Interviewer: The target is a bacterial four-helix bundle protein: MDFRDLDVWNLSMDLVEDVYKVTKALPKSEMFGLIDQMRRASISIPSNIAEGNGRQHSREYINFLYIALGSLLELITQTELARRLDYISSEQSLLITEKCTTINKMLRALIRAIKKDRVR

The starting antibody Fv, numbered sequentially along each chain, is: VH: QVQLVQSGAEVKKPGSSVKVSCKASGGFSSINPISWVRQAPGQGLEWMGGIIPLFDETNYAQKFQGRVTITADESSAYMELSSLRSEDTAVYYCATVDHRIASSAFFYWGQGTLVTVSS VL: DIQMTQSPSTLSASVGDRVTITCRASQNVYGYLAWYQQKPGKAPNLLIYKATTLHTGVPSRFSGSGSGTEFTLTISSLQPDDLATYYCQQIFKDLTFGQGTKVEVK

This is the structural model for those sequences.
């Protein structure tokens, strides 16, 4: 199965686009700090989904999906920090965090499905 | 896994310029920042600046503003330091992130390029 | 600019000792701090990122702690291979380094 067919991969690519749009307004002094941290976290999500999907063994696939989940939680934290620092609006923060919540649910559902097939 | 390979050592006269290159095995991702860090003999590490190639966005440490220019293409990054003085004698490193890790820490470092400024 | 101050500048310790290096930021950097090890004549190597996360392949005797403005690198049992200079770096903005801590093994 090609990872490009996964809804969670496609939604995480949309999340990367949203993060880049939102971080474009951050101050230049944050360019190699918070801007880069948020962009790194967002890119890591689809990157690890794709890498896990390409692995031969289900345990490896699950491990990469948990790395993607960790990056997602990091992005949520960084988005809240940007909001608290008044770098982004509550509306911009919600745009990102609502998509993160959906991706979290999708990743956890995918992990459960892979575990169920292993047990069989 | 990224390997960064830098250009060779240089000897320069005061007042001249130096341009150091840094090439990534397998190429740079245009979204990964590439930074330059220097270390004078017996001294600590000093961040000089960096570039995010996709946006051609640079940021320079205040100490080097006006003397440093950082550029990149798809396979290499370049650091040019002008109006060289003897205190610019140092090892110059390039460094970058890991695209799979949600951190701006420098996961990959070049081997370093010694630049010696002497009369 | 965020100033990063390490202490001590130099330390000597025996093999097996617990070694603690402190890094203080002039401003809140939250958890955006990295630690590097540099052996003589070599490029730095990443030890810890996000203040507490051990980079792959780094021995478990290394650990990081702290947040905000105060951070600590700990070596639980010093080994001869740990002869190096250690640097903290804030990665919250502008990527400034501490001045370094040279560790000598007795």
């Amino acid at each position: 199965m090609d990872f490009r067919d996964l809804d969670v991969w496609n939604l995480s690519m949309d999340l990367v686009e949203d993060v880049y749009k939102v971080t474009k307004a951050l101050p230049k002094s944050e360019m190699f700090g918070l801007i880069d941290q948020m962009r790194r976290a967002s890119i890591s999500i689809p990157s690890n989904i794709a890498e896990g999907n390409g692995r031969q063994h289900s345990r490896e696939y699950i491990n990469f999906l948990y790395i993607a989940l960790g990056s997602l939680l990091e992005l949520i934290t960084q988005t809240e920090l940007a909001r608290r620092l008044d770098y982004i609006s509550s509306e911009q923060s919600l745009l990102i965090t609502e998509k993160c919540t959906t991706i979290n649910k999708m990743l956890r559902a995918l992990i459960r499905a892979i575990k169920k097939d292993r047990v069989r | 896994q990224v390997q960064l390979v830098q250009s060779g050592a240089e000897v320069k006269k005061p007042g001249s310029s130096v341009k150091v290159s840094c090439k990534a095995s397998g190429g740079f991702s245009s979204i990964n920042p590439i930074s330059w860090v220097r270390q004078a003999p017996g001294q600590g590490l000093e961040w000089m600046g960096g570039i995010i190639p996709l946006f051609d966005e640079t940021n320079y440490a205040q100490k080097f503003q006006g003397r440093v220019t950082i550029t990149a293409d798809e396979s290499s990054a370049y650091m040019e330091l002008s109006s060289l003085r003897s205190e610019d004698t140092a090892v110059y490193y390039c460094a970058t992130v890991d695209h799979r890790i949600a951190s701006s820490a420098f996961f990959y470092w070049g081997q370093g390029t010694l630049v010696t400024v002497s009369s | 600019d965020i100033q990063m101050t390490q202490s001590p500048s130099t330390l000597s310790a025996s093999v097996g000792d617990r070694v603690t290096i402190t890094c203080r930021a002039s401003q809140n950097v939250y958890g955006y701090l990295a630690w590097y090890q540099q052996k003589p004549g070599k490029a730095p190597n990443l030890l810890i990122y996000k203040a507490t996360t051990l980079h792959t392949g780094v021995p478990s005797r290394f650990s990081g702690s702290g947040s905000g403005t105060e951070f600590t690198l700990t070596i639980s049992s010093l080994q001869p291979d740990d002869l190096a200079t250690y640097y903290c770096q804030q990665i919250f903005k502008d990527l400034t380094f501490g001045q370094g801590t040279k560790v000598e093994v007795k």

Structures and outcomes alike are computed, so every verdict is a prediction rather than an assay result.

In the first trial, is VH Ser104Arg a stronger or weaker binder than the reference, our starting design?

Designer: Weaker, by prediction. This CDR-H3 serine hydrogen-bonds to the target's Asp36 and Gln37. With arginine, the complex cannot be placed reliably. A long, positive side chain may fit poorly so near the target's Arg40.

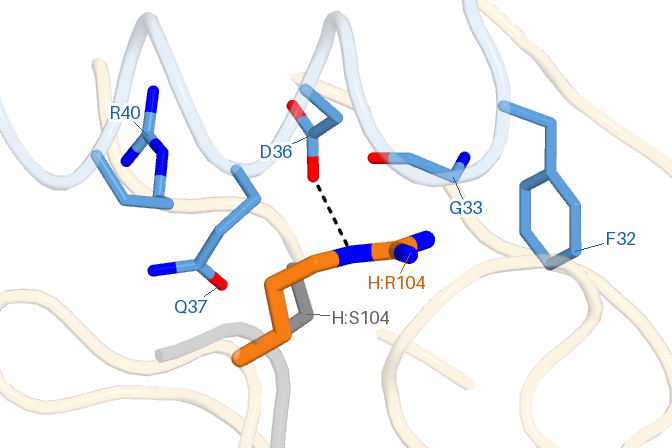
VH Ser104Arg near the target's Asp36, Gln37 and Arg40, with the old side chain gray, the new one orange and target residues blue. Dashes in these pictures mark polar contacts in a single prediction; a bond that most other predictions lack is treated as absent in the text.

Interviewer: Is binding diminished in the VH Ser103Gly variant?

Designer: No, predicted binding is enhanced, and this becomes the reference. The serine only grazes the target's Gln37 and Arg40, whereas glycine hydrogen-bonds to Gln37 through its backbone. VH Ser104 gains a backbone bond to Arg40 but loses its bond to Asp36, and VH Ile31 and Asn32 lose theirs to Arg40. Glycine's flexibility may let CDR-H3 settle better against the helix.

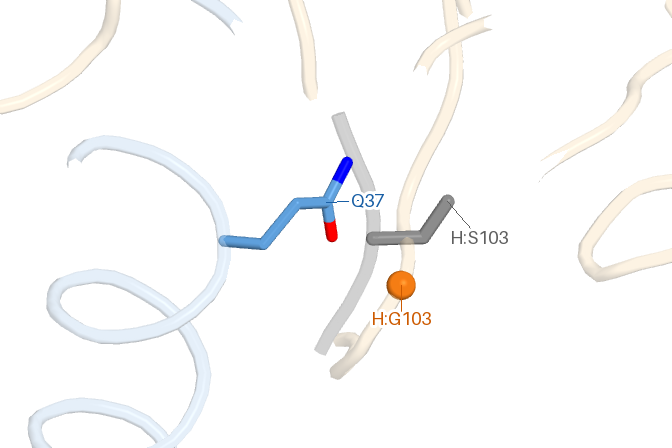
VH Ser103Gly beside the target's Gln37.

Interviewer: Is the antibody a worse binder after VH Val97Leu?

Designer: Yes, it is predicted to bind worse. This CDR-H3 valine rests against the target's Arg40, and the leucine variant has no dependable pose. Both residues are hydrophobic, so leucine's longer reach may be the problem.

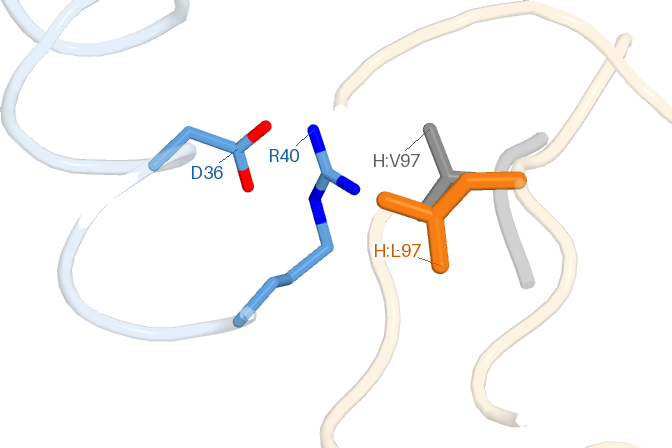
VH Val97Leu, laid onto the earlier design's pose, with the target's Asp36 and Arg40.

Interviewer: Does VH Ala102Pro weaken binding?

Designer: No, it strengthens predicted binding, so the reference now includes it. Alanine touches the target's Ala41, Ser71 and Glu74, and proline exchanges Glu74 for Ser44. VL Lys50 forms a salt bridge with Glu74 as VL Tyr32 loses its hydrogen bond there. VH Asn59 gains a hold on the target's Lys28, while VH Arg100 loses a backbone bond to Asn48. Proline may stiffen CDR-H3 in a suitable shape.

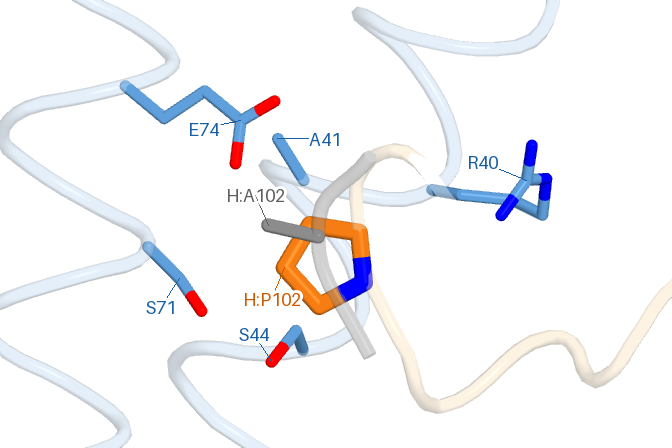
VH Ala102Pro among the target's Ala41, Ser44, Ser71 and Glu74.

Interviewer: What consequence does VL Phe92Leu have for binding?

Designer: Predicted binding becomes much weaker. This CDR-L3 phenylalanine lightly brushes the target's Glu30, Gly33, Leu34, Leu81 and Leu85, and leucine leaves the binding mode uncertain. Such light contacts hardly explain so large a loss, though the ring may span this mostly hydrophobic patch as a smaller group cannot.

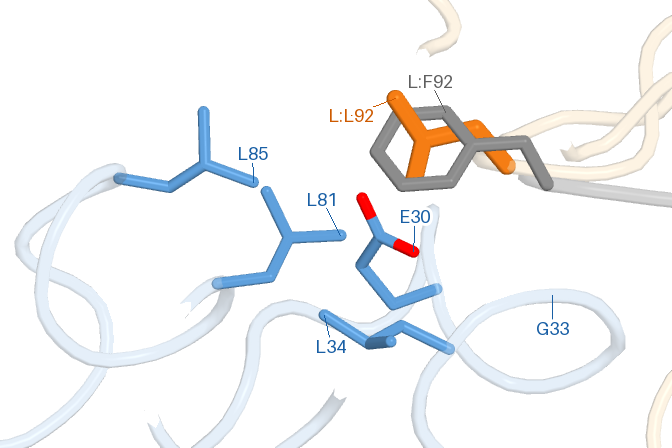
VL Phe92Leu near the target's Glu30, Leu34, Leu81 and Leu85.

Interviewer: Is VL Ile91Arg deleterious to binding?

Designer: No, it is predicted to be highly advantageous, and it joins the reference. The CDR-L3 isoleucine makes only faint contact with the target's Phe32, Gly33 and Gln37. Arginine makes a backbone hydrogen bond to Gln37, and VH Pro102 now lies against the target's Arg40 and bonds to it through the backbone. The new positive charge is itself close to Arg40, which would normally be unfavorable, so the gain may come from better seating of both loops.

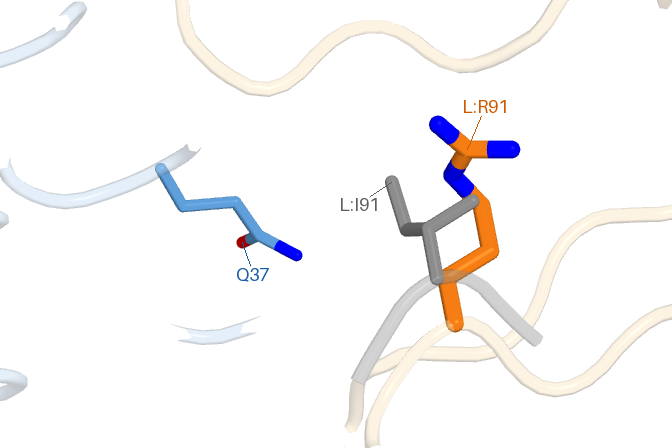
VL Ile91Arg beside the target's Gln37.

Interviewer: Is the VH Gly50Ala variant stronger or weaker than the reference?

Designer: Far weaker, in the prediction. This CDR-H2 glycine just reaches the target's Phe32, and alanine yields no convincing complex. VH Pro33, VH Trp47 and VL Leu95 also meet that ring, so even a methyl group may crowd its pocket.

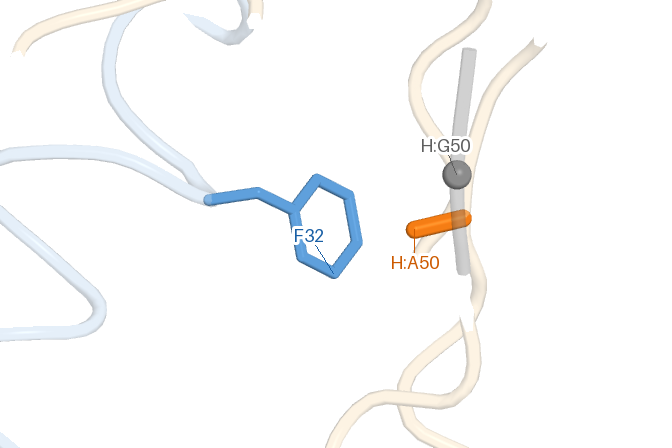
VH Gly50Ala beside the target's Phe32.

Interviewer: Is binding diminished with VH Leu54Ile?

Designer: Yes, predicted binding is greatly diminished. The CDR-H2 leucine lies against the target's Tyr20, while isoleucine makes no lasting contact. VH Glu57 also loses its salt bridge to the target's Arg39, and VH Ile31 and Pro33 lose their packing on Ile43 and Asp36, respectively. Branching nearer the backbone may spoil the fit and shift neighboring residues.

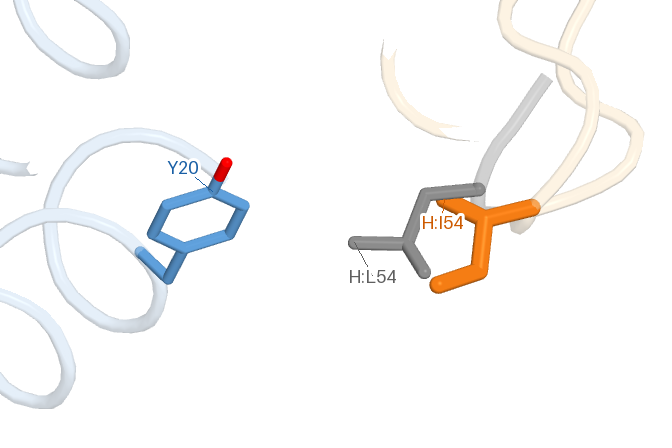
VH Leu54Ile beside the target's Tyr20.

Interviewer: Does the antibody bind worse after VH Pro102Ser?

Designer: Yes, it is expected to bind worse. Proline's packing on the target's Arg40 and Ser44, and its backbone bond to Arg40, give way to a serine hydrogen bond with Glu74. VH Asn32 and Asp98 pick up bonds to Arg40, but VH Asn59 leaves the target's Phe32. Since proline outperforms both alanine and serine, its rigid ring seems more valuable than added polar contacts.

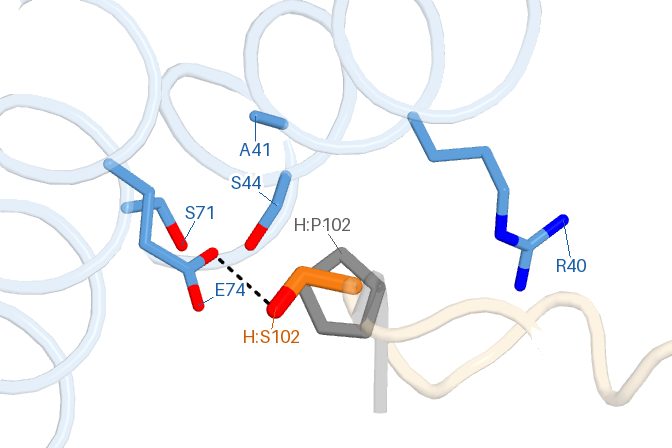
VH Pro102Ser near the target's Arg40, Ser44 and Glu74.

Interviewer: Does VL Asp94His weaken binding?

Designer: Yes, sharply, according to the prediction. Both residues touch the target's Ser29 and pair with its backbone from CDR-L3, so the direct contacts do not explain it. Elsewhere, VL Phe92 comes off the target's Glu30, VH Asn59 comes off Phe32, and a backbone bond to Arg40 passes from VH Pro102 to Ser104. Aspartate may help shape the loop, or complement the target's nearby Lys28.

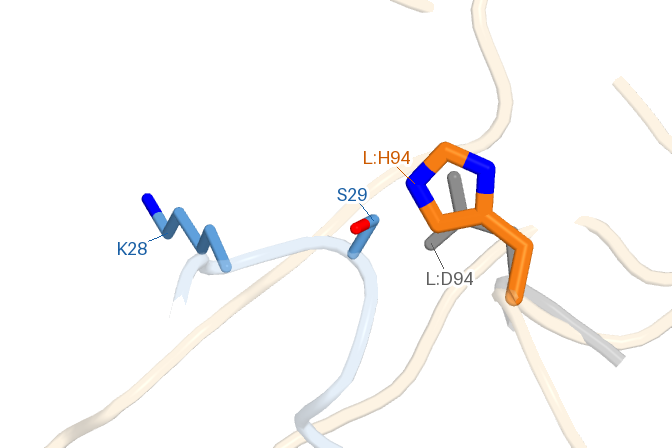
VL Asp94His near the target's Lys28 and Ser29.

Interviewer: What does VH Ile52Val do to binding?

Designer: Modelled binding becomes weaker. This CDR-H2 isoleucine covers the target's Met31, Phe32 and Asp36, but valine, a carbon shorter, misses Asp36. VH Ile31 also leaves the target's Ile43, and VH Pro102 lets go of Arg40. A slightly underfilled space may loosen the wider interface.

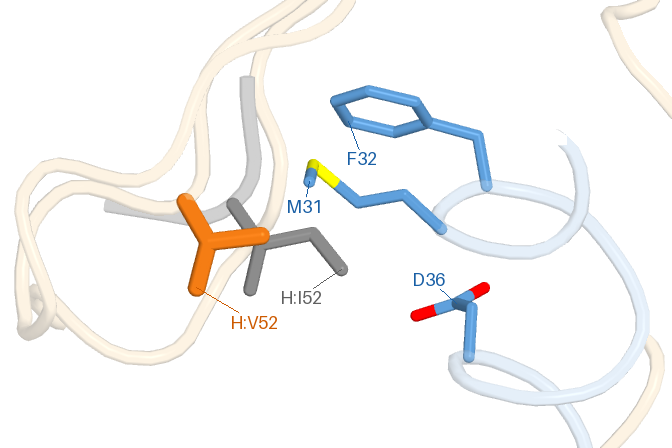
VH Ile52Val with the target's Met31, Phe32 and Asp36.

Interviewer: Is VL Tyr30Ser deleterious?

Designer: Yes, it is predicted to be severely deleterious. The CDR-L1 tyrosine leans on the target's Leu81, and with serine no clear binding mode emerges. A small polar side chain probably leaves that hydrophobic surface uncovered.

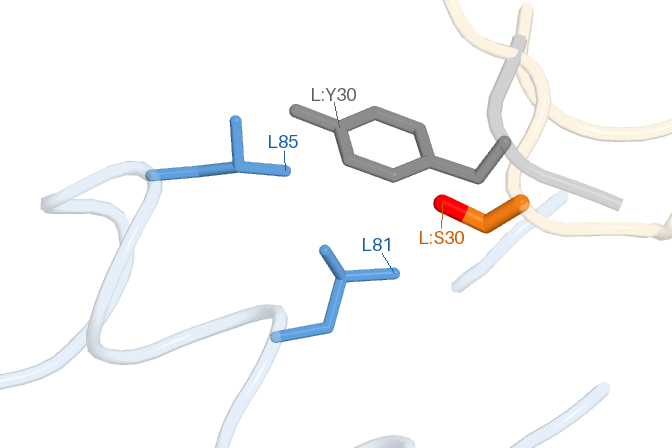
VL Tyr30Ser near the target's Leu81 and Leu85.

Interviewer: Is the VL Phe92Ala variant a stronger or weaker binder than the reference?

Designer: It is computed to be much weaker. In the present reference, phenylalanine sits against the target's Glu30, Leu34 and Leu85, while the alanine variant cannot be positioned with confidence. Together with the leucine result, this suggests that the patch needs a broad aromatic ring.

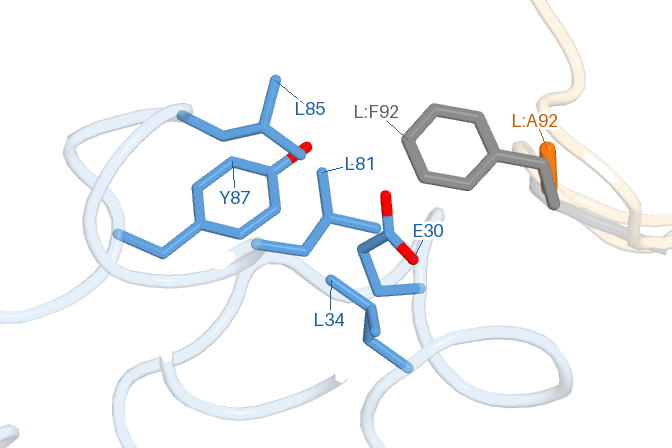
VL Phe92Ala near the target's Glu30, Leu34 and Leu85.

Interviewer: Is binding diminished by VL Lys93Phe?

Designer: Yes, the predicted drop is large. This CDR-L3 lysine contacts the target's Ser29 and Glu30, and phenylalanine keeps only Glu30. VH Pro102 also loses the target's Arg40 and Ser44, although VH Asn32 gains a bond to Arg40. Lysine forms a salt bridge with Glu30 in the starting design, so a flexible, positive side chain probably suits this polar spot better.

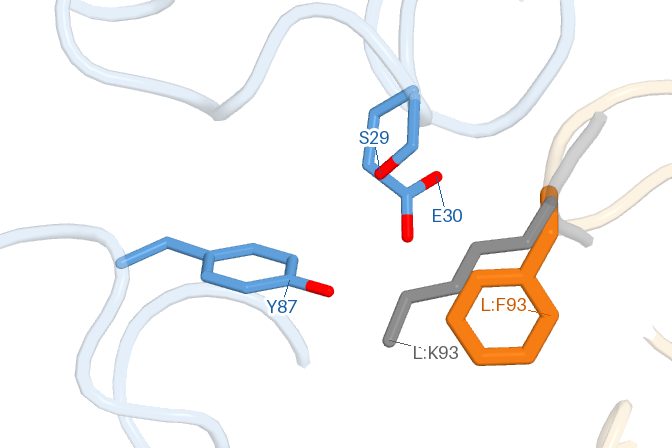
VL Lys93Phe with the target's Ser29 and Glu30.

Interviewer: Is the antibody a worse binder after VL Leu95Phe?

Designer: Yes, it is predicted to bind far worse. Leucine in CDR-L3 nestles against the target's Phe32, and the phenylalanine variant gives no trustworthy pose. As at VH position 50, extra bulk probably takes space that the target's ring needs.

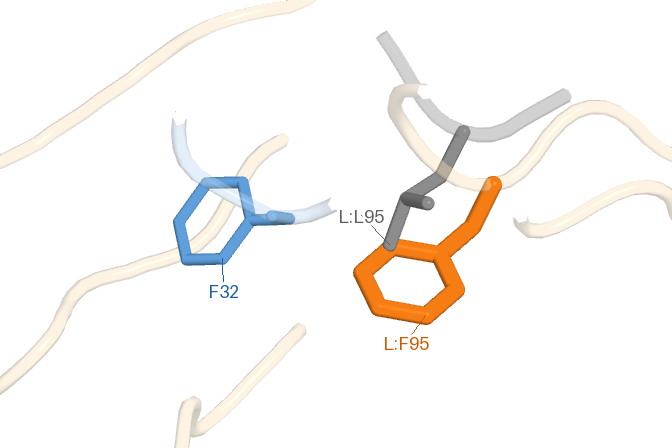
VL Leu95Phe beside the target's Phe32.

Interviewer: Does VH Ser104Asn weaken binding?

Designer: Yes, it weakens predicted binding. Serine now only skims the target's Arg40, and so does asparagine. However, VH Pro102 loses its hold on Arg40, VH Asp98 bonds there instead, and VH Asn59 leaves the target's Phe32. Both arginine and asparagine fare worse than serine, so larger side chains here may displace CDR-H3.

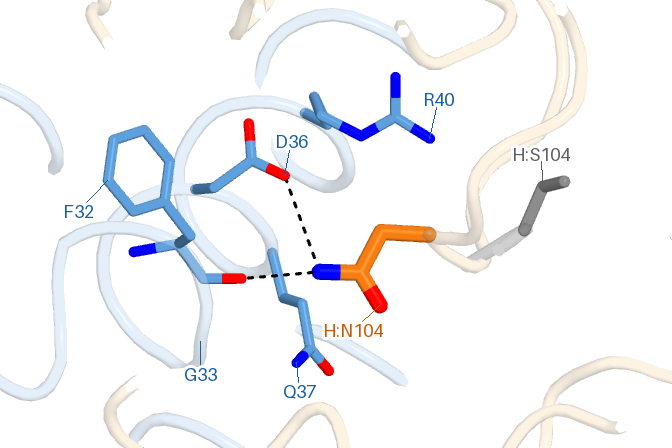
VH Ser104Asn near the target's Asp36, Gln37 and Arg40.

Interviewer: Which design is best overall?

Designer: The one with VH Ala102Pro + VH Ser103Gly + VL Ile91Arg. It is predicted to bind far better than the start, with a confidently modelled interface. Its sequence is: VH: QVQLVQSGAEVKKPGSSVKVSCKASGGFSSINPISWVRQAPGQGLEWMGGIIPLFDETNYAQKFQGRVTITADESSAYMELSSLRSEDTAVYYCATVDHRIPGSAFFYWGQGTLVTVSS VL: DIQMTQSPSTLSASVGDRVTITCRASQNVYGYLAWYQQKPGKAPNLLIYKATTLHTGVPSRFSGSGSGTEFTLTISSLQPDDLATYYCQQRFKDLTFGQGTKVEVK

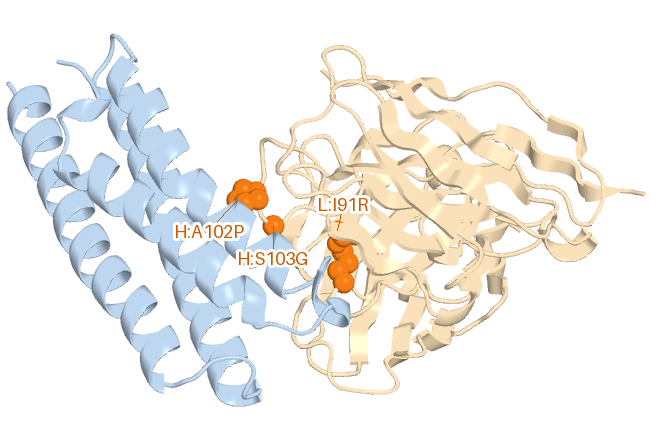
The final complex, with the target pale blue, the binder pale orange and the side chains that differ from the start as orange spheres.

Interviewer: What does this target want from a binder?

Designer: The predictions favor a snug pocket for the target's Phe32, lined by VH Pro33, Trp47, Ile52 and Asn59 and VL Leu95, with glycine leaving room at VH position 50. They favor aromatic rings at VL positions 30 and 92 over the target's Leu34, Leu81 and Leu85, and leucine at VH position 54 against its Tyr20.

Along the target's helix from Gln37 to Ser44, they favor backbone hydrogen bonds and compact side chains: VH Val97, Pro102, Gly103 and Ser104. VL Arg91 is the long exception, giving the largest predicted gain despite its charge. Near the target's Ser29 and Glu30, they favor keeping VL Lys93 and Asp94.

They argue against crowding the Phe32 pocket, enlarging VH positions 97 or 104, shrinking the VL aromatics, or assuming that similar hydrophobic residues are interchangeable.